User: The target is a TRAM domain-containing protein from Paenibacillus, and the binder is a 92-residue minibinder.

Target: MNDFVPGIKFEWIDRVACVEALAAKCVDIKFEEAMKGILLTCYCKHPERMTRKQESTLKRDVMKRAKDIKQERASPEIGDTVRVAKLAPNPLLGGLKQDGKNLVEAIVVDIRRTSFGLFFKVKRLSDGEIQEGNGHMIKAVVRRARSTHEVI

Starting binder: MNEEEKKQFFEIAQEAKKEMIRILEEAIRLFDAKEEQEFRDMSIHFNSVLEGMVDFLEASDYSIEEKRELMKIMLEEFRKSVIALAEEEKRQ

Structure prediction before any mutation:
């Protein structure tokens, strides 16, 4: 039906950015809600001409990406492989501070809940040493200790 | 910041560190912390808060005297929050 109106058809401008924007919302809300809240004209031409097939394909890719984002944001668990900030000298206060530009992989070996929040011990893969910190130390969960094949 | 302002800010940061240590000592008593792991966790938290205060002021356009005053204000607010948290813990 779209092809009887020449020059008016759905076209992507930046599909990757659209998928990322929708996926970030879909961590918390349904795809249909996220679609209502997004300004599609930023990402495509003639969004009103998007077919059901095009929308279904978009939904699949968005929800797959949202699952990945959710896993990246999930709280670390004992046995997880994580990426943590490398420690560097603190010139103003002395001691060590986190160097967020240099990340190393580690395995979570302890989690402590206190009045001041969550604290972690991790064992760095590079040298086997223990590093302690709060949640800000942990920048990403790289691999879950528990395999999550799918939610089927 | 020029060299004189950098020296003055370093002194502000050092005085803030001393005050944070005093707040930590008070918190150890208030929470009745007894184990080494408790001391380390509290130290990690308090140091993280201090680093945030220093980073915020270092990056700001405030004058050195404004940075000095703001540091005092932020430390006092933090002390009050620690005391409030300790009071809440006693009710549990």
């Amino acid at each position: 039906m779209n092809d009887f109106v020449p020059g008016i058809k759905f076209e992507w401008i930046d599909r990757v950015a659209c998928v990322e924007a929708l996926a970030a919302k879909c961590v918390d809300i349904k795809f249909e809600e996220a679609m209502k809240g997004i300004l599609l004209t930023c990402y495509c031409k003639h969004p009103e001409r998007m077919t059901r097939k095009q929308e279904s394909t978009l939904k699949r890719d968005v929800m797959k990406r949202a699952k990945d984002i959710k896993q990246e944001r999930a709280s670390p668990e004992i046995g997880d492989t994580v990426r943590v900030a490398k420690l560097a000298p603190n010139p103003l206060l002395g001691g060590l501070k986190q160097d967020g530009k240099n990340l190393v992989e580690a395995i979570v070996v302890d989690i402590r809940r206190t009045s001041f929040g969550l604290f972690f011990k991790v064992k760095r893969l590079s040298d086997g040493e223990i590093q302690e910190g709060n949640g800000h130390m942990i920048k990403a969960v790289v691999r879950r200790a528990r395999s999550t094949h799918e939610v089927i | 910041m020029n060299e004189e302002e950098k020296k003055q800010f370093f002194e502000i940061a050092q005085e803030a560190k001393k005050e944070m240590i005093r707040i930590l000592e008070e918190a150890i008593r208030l929470f009745d912390a007894k184990e080494e792991q408790e001391f380390r966790d509290m130290s990690i938290h308090f140091n993280s808060v201090l680093e945030g205060m220093v980073d915020f002021l270092e990056a700001s356009d405030y004058s050195i005297e404004e940075k000095r005053e703001l540091m005092k204000i932020m430390l006092e607010e933090f002390r009050k929050s620690v005391i409030a948290l300790a009071e809440e813990e006693k009710r549990q």

Where do they meet?

Advisor: The binder's three helices face a site that includes the target's loop residues Leu92, Leu93, Ser115 and Phe116, and its strand residues Arg112, Phe119, Lys121 and Glu132. Every structure and effect here comes from computational prediction, with nothing measured in a lab.

User: What does His45Tyr do in the binder's second helix?

Advisor: Predicted binding is essentially unchanged. Histidine and tyrosine both lie against the target's Phe116 and Phe119, so either flat ring seems to serve. The starting design remains the incumbent, the best so far.

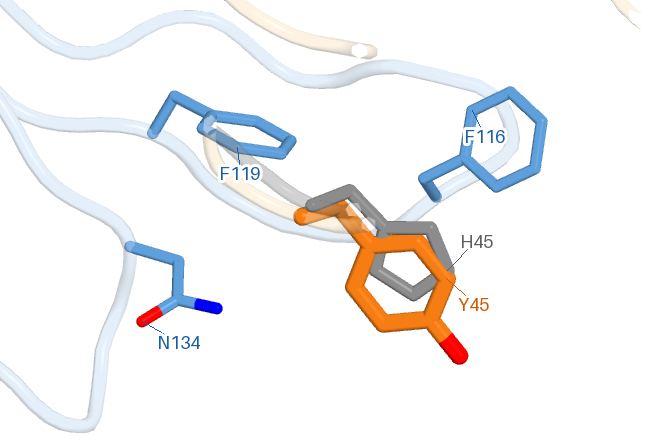
His45Tyr beside target Phe116, Phe119 and Asn134, with the old side chain gray, the new one orange and target residues blue. Only one of the repeated predictions is pictured each time, with dashes for its possible hydrogen bonds; the discussion ignores those that don't recur across predictions.

User: What about Asp41Asn, Phe46Val and Glu58Arg, all in that helix?

Advisor: The modelled interaction gets much weaker, and the design is dropped. In the incumbent, Asp41 forms a salt bridge with target Arg112, Phe46 rests on target Phe116, and Glu58 grazes target Leu92. The variant has no reliable placement. Losing a charge pair and a large ring could both matter, but their effects cannot be separated.

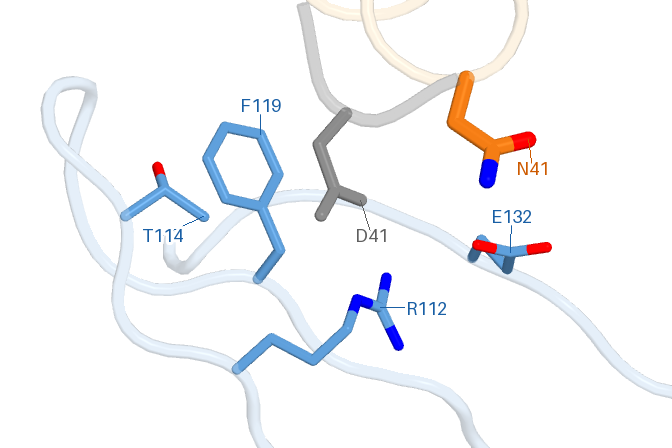
Asp41Asn, overlaid on the earlier pose, with target Arg112, Thr114, Phe119 and Glu132.

User: And Phe10Glu in the first helix, with Phe46Met and Leu50Tyr in the second?

Advisor: These are expected to hurt, so the incumbent stays. The original side chains meet the target's Leu92, Phe116 and Leu93, respectively, while none of the replacements keeps a steady contact. The binder shifts, and the hydrogen bond to target Leu92's backbone passes from its Gln14 to its Ser43. Together, these hydrophobic residues probably help fix the pose.

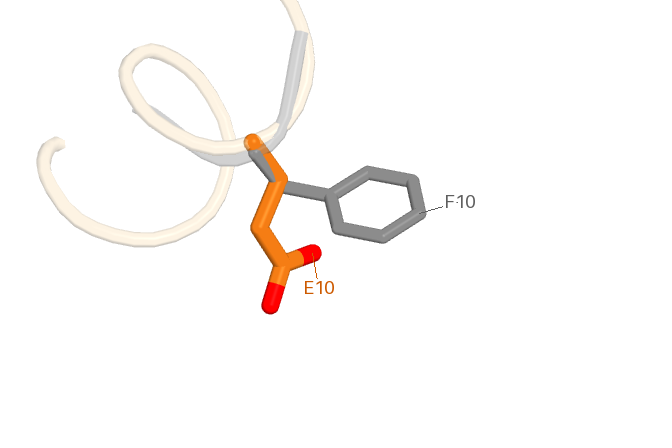
Phe10Glu, with the old binder overlaid on the new pose and no target residue near enough to draw.

User: How do Ala13Ser, Glu51Asp and Glu89Asp fare, one in each helix?

Advisor: Predicted binding is weaker, and they are not kept. Ser13 skims target Leu92 and Leu93 as alanine does, Asp89 retains the hydrogen bond to target Ser115, and Asp51 gains one to target Asn90. The contacts do not explain the decline.

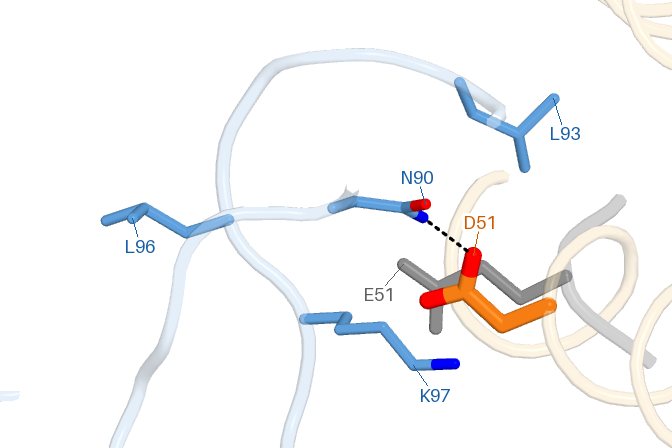
Glu51Asp among target Asn90, Leu93, Leu96 and Lys97.

User: What happens with Phe31Glu in the first helix?

Advisor: It is computed to be strongly unfavorable and is discarded. Phe31 sits against the target's Ser115 and Phe116, whereas with glutamate no dependable pose emerges. A carboxylate is costly to shield from water and likely a poor substitute for a ring covering another ring.

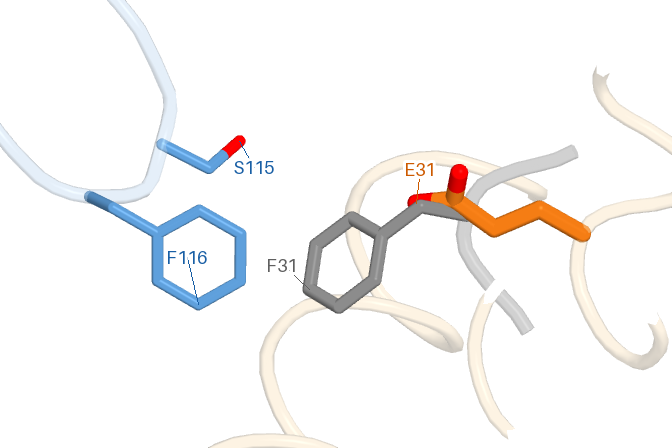
Phe31Glu, overlaid on the earlier pose, with target Ser115 and Phe116.

User: And Glu51Gln in the second helix?

Advisor: This substitution is expected to help, and the design becomes the incumbent. Glu51 only brushes the target's Asn90, Leu93, Leu96 and Lys97, while Gln51 hydrogen-bonds to Asn90. A neutral amide may suit this partly hydrophobic spot, even though binder Asp55 loses its salt bridge with target Lys97.

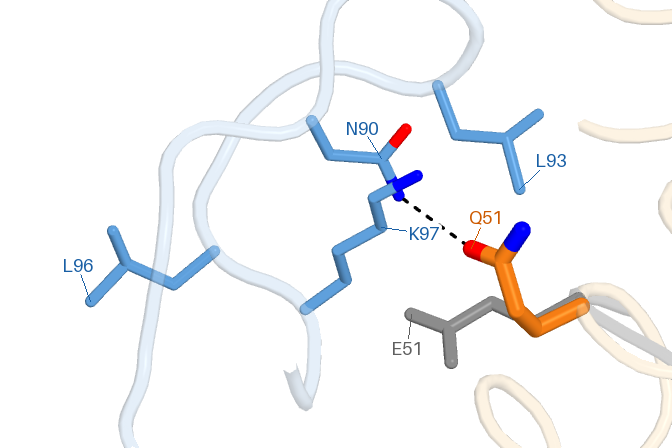
Glu51Gln among target Asn90, Leu93, Leu96 and Lys97.

User: What about Phe9Met and Phe31Asn in the first helix, plus Leu85His in the third?

Advisor: Predicted binding is far weaker, so none carries forward. Met9 moves into closer contact with target Leu92. His85 keeps leucine's contacts with target Ser115 and Phe116 and adds a hydrogen bond to Ser115, while binder Glu89 loses its own. Asn31 hardly reaches target Phe116. Given the Phe31Glu result, losing that ring is the likeliest cause, though it is not isolated here.

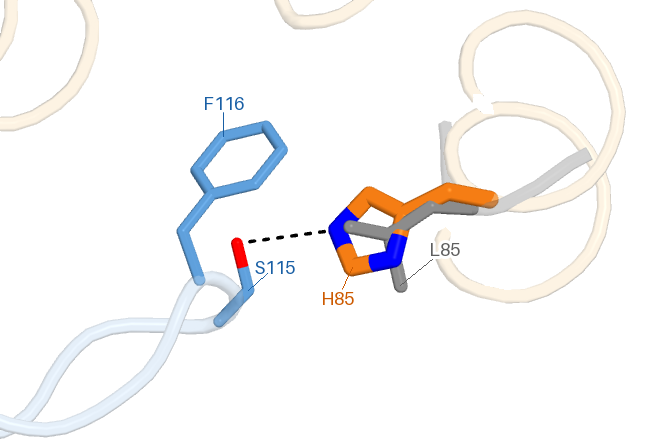
Leu85His beside target Ser115 and Phe116.

User: How about Ser48Thr and Leu50Ile in the second helix, with Glu89Leu in the third?

Advisor: The combination is computed to be unfavorable and is set aside. Thr48 improves on serine's glancing contacts, hydrogen-bonding to target Asn134 and touching His136, and Ile50 still meets target Leu93. However, Leu89 cannot make glutamate's hydrogen bond to target Ser115, and binder Leu85 also loses that serine. Loosening there may outweigh the gains.

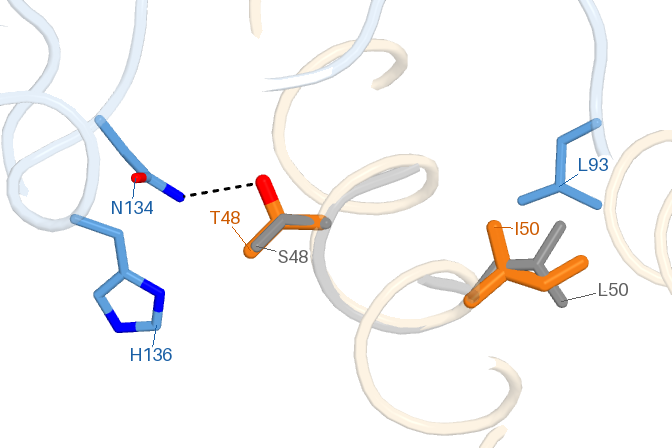
Ser48Thr and Leu50Ile with target Leu93, Asn134 and His136.

User: What does Ala13Val do in the first helix?

Advisor: The modelled interaction stays about level, and alanine is retained. The larger valine settles against target Leu92 and Leu93, which alanine scarcely reaches. Binder Gln51 gains contact with that Leu93 while binder Val54 loses it, so the packing may simply be redistributed.

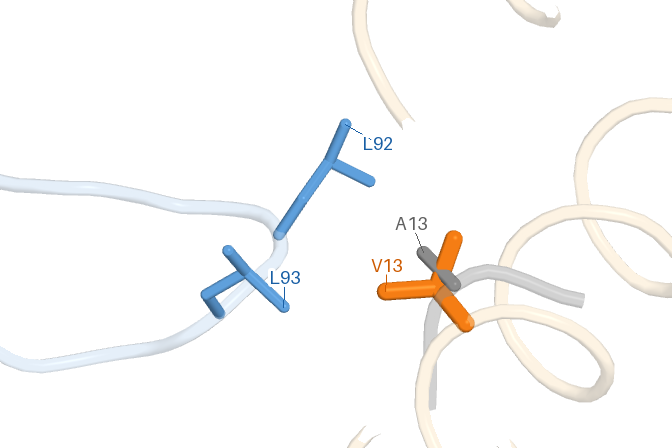
Ala13Val beside target Leu92 and Leu93.

User: And Phe10Lys and Glu19Val in the first helix, with Ala59Pro in the second?

Advisor: Together they are expected to make little difference, so the incumbent stands. Lys10 touches target Leu92 as phenylalanine does, plausibly through its hydrocarbon stem. Positions 19 and 59 have no lasting target contact before or after.

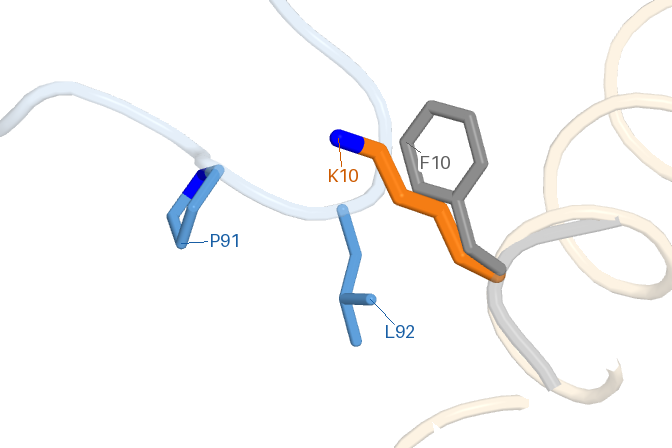
Phe10Lys beside target Pro91 and Leu92.

User: What about Glu19Val alone?

Advisor: It is computed to be neutral and is not adopted. Neither side chain engages the target. Binder Phe9 closes in on target Leu92, with no evident benefit.

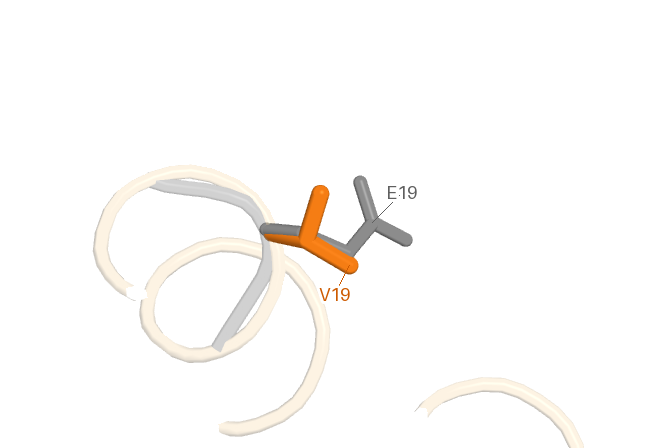
Glu19Val, with no target residue near enough to draw.

User: How does Leu70Gly fare in the third helix?

Advisor: The modelled interaction weakens sharply, and leucine stays. Neither residue holds a steady target contact in this comparison, though binder Gln37 loses its hydrogen bond to target Glu132 amid other small rearrangements. Glycine favors helices poorly and removes leucine's bulk, so a less stable binder fold is a plausible explanation.

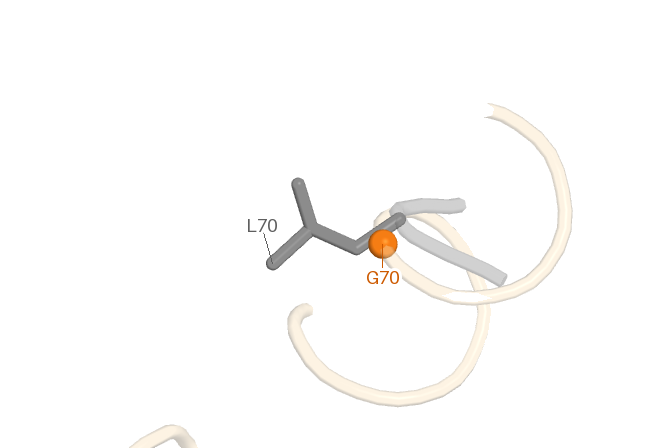
Leu70Gly, with no target residue in drawing range.

User: And Phe10Lys alone?

Advisor: By itself it is expected to hurt, so it is rejected. Lys10 still touches target Leu92, but binder Phe31 and Glu89 no longer sit snugly against target Ser115. The ring may seat the binder better, although the contacts leave unclear why lysine is tolerated alongside Glu19Val and Ala59Pro.

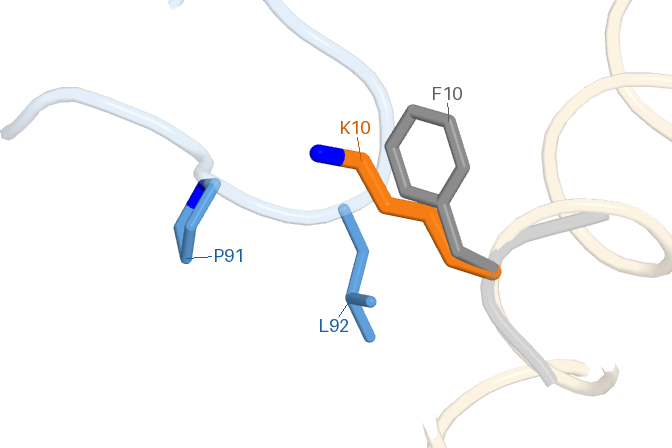
Phe10Lys as a single substitution, with target Pro91 and Leu92.

User: What does Gln51His do in the second helix?

Advisor: Predicted binding is weaker, and glutamine remains. His51 keeps the hydrogen bond to target Asn90 and adds contact with target Leu93 and Lys97, while binder Glu89 packs less closely on target Ser115. Since Asp51 also makes the Asn90 bond in a design computed to be weaker, that bond seems insufficient. Glutamine's length and flexibility may matter too.

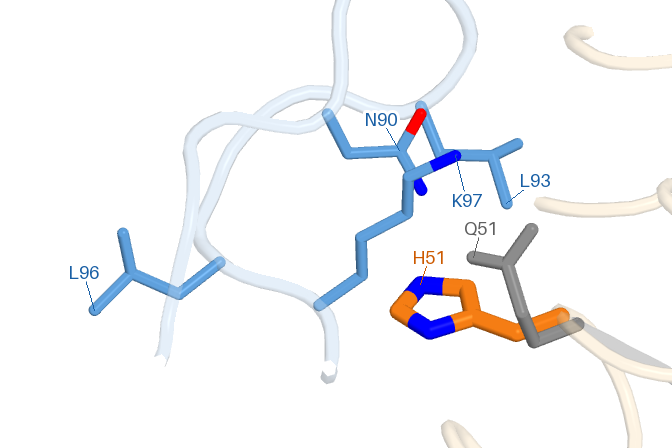
Gln51His among target Asn90, Leu93, Leu96 and Lys97.

User: What about Glu58Tyr in the second helix, with Phe78Glu and Ser81Ala in the third?

Advisor: The modelled interaction gets stronger, making this design the incumbent. None of the new side chains steadily touches the target, and Glu58's faint contact with target Leu92 disappears. Instead, binder Phe9, Ala13 and Val54 close around that leucine. The effect appears indirect, perhaps through helix packing, and no single substitution can be credited.

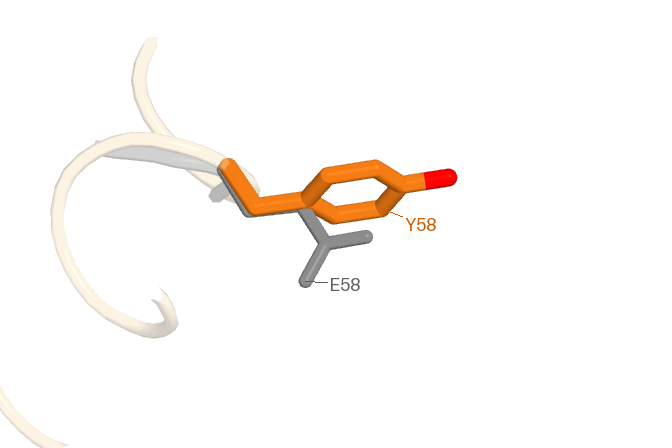
Glu58Tyr, with the old binder overlaid on the new pose and no target residue near enough to draw.

User: And Phe39Lys in the second helix?

Advisor: No real change in binding is predicted, so it is not kept. Position 39 stays clear of the target with either side chain. Binder Tyr58 picks up contact with target Leu92 as binder Ala13 gives it up, apparently an even exchange.

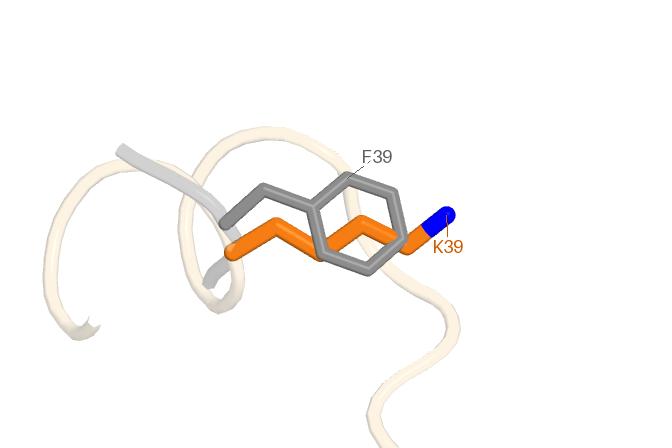
Phe39Lys, with no target residue close enough to show.

User: Which design comes out best overall?

Advisor: The one carrying Glu51Gln, Glu58Tyr, Phe78Glu and Ser81Ala. Its predicted binding is stronger than the starting design's, and its interface is modelled with confidence.

Final binder: MNEEEKKQFFEIAQEAKKEMIRILEEAIRLFDAKEEQEFRDMSIHFNSVLQGMVDFLYASDYSIEEKRELMKIMLEEERKAVIALAEEEKRQ

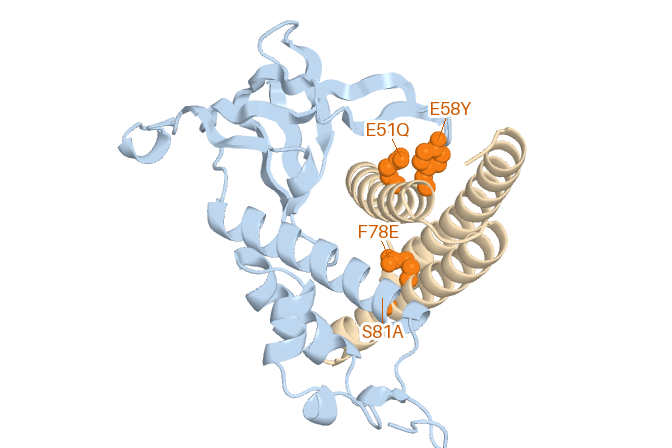
The final complex, with the target pale blue, the binder pale orange and side chains that differ from the start as orange spheres.

User: What does this target want from a binder?

Advisor: The predictions favor hydrophobic cover over two patches. Around target Phe116 and Phe119, that comes from binder Phe31, Met42, Ile44, Phe46, Leu85 and a ring at position 45, with the clearest evidence for Phe31. Around target Leu92 and Leu93, it comes from binder Phe9, Phe10, Ala13, Leu50 and Val54, while Gln14 and Lys17 hydrogen-bond to the target's backbone.

Polar partners complete the modelled interface. Binder Gln51 pairs with target Asn90, Glu89 with target Ser115, Asp41 with target Arg112, and Gln37 and Arg40 with target Glu132. In the final design, binder Glu66 and Glu69 also form salt bridges with target Arg52 and Lys53, respectively, and Leu70 rests against that lysine. Of these polar partners, only Gln51 is tested alone.

The predictions argue against polar replacements for Phe31, lysine alone at position 10, histidine at 51 and glycine at 70. They favor keeping the hydrophobic cover and the helices intact over simply adding contacts.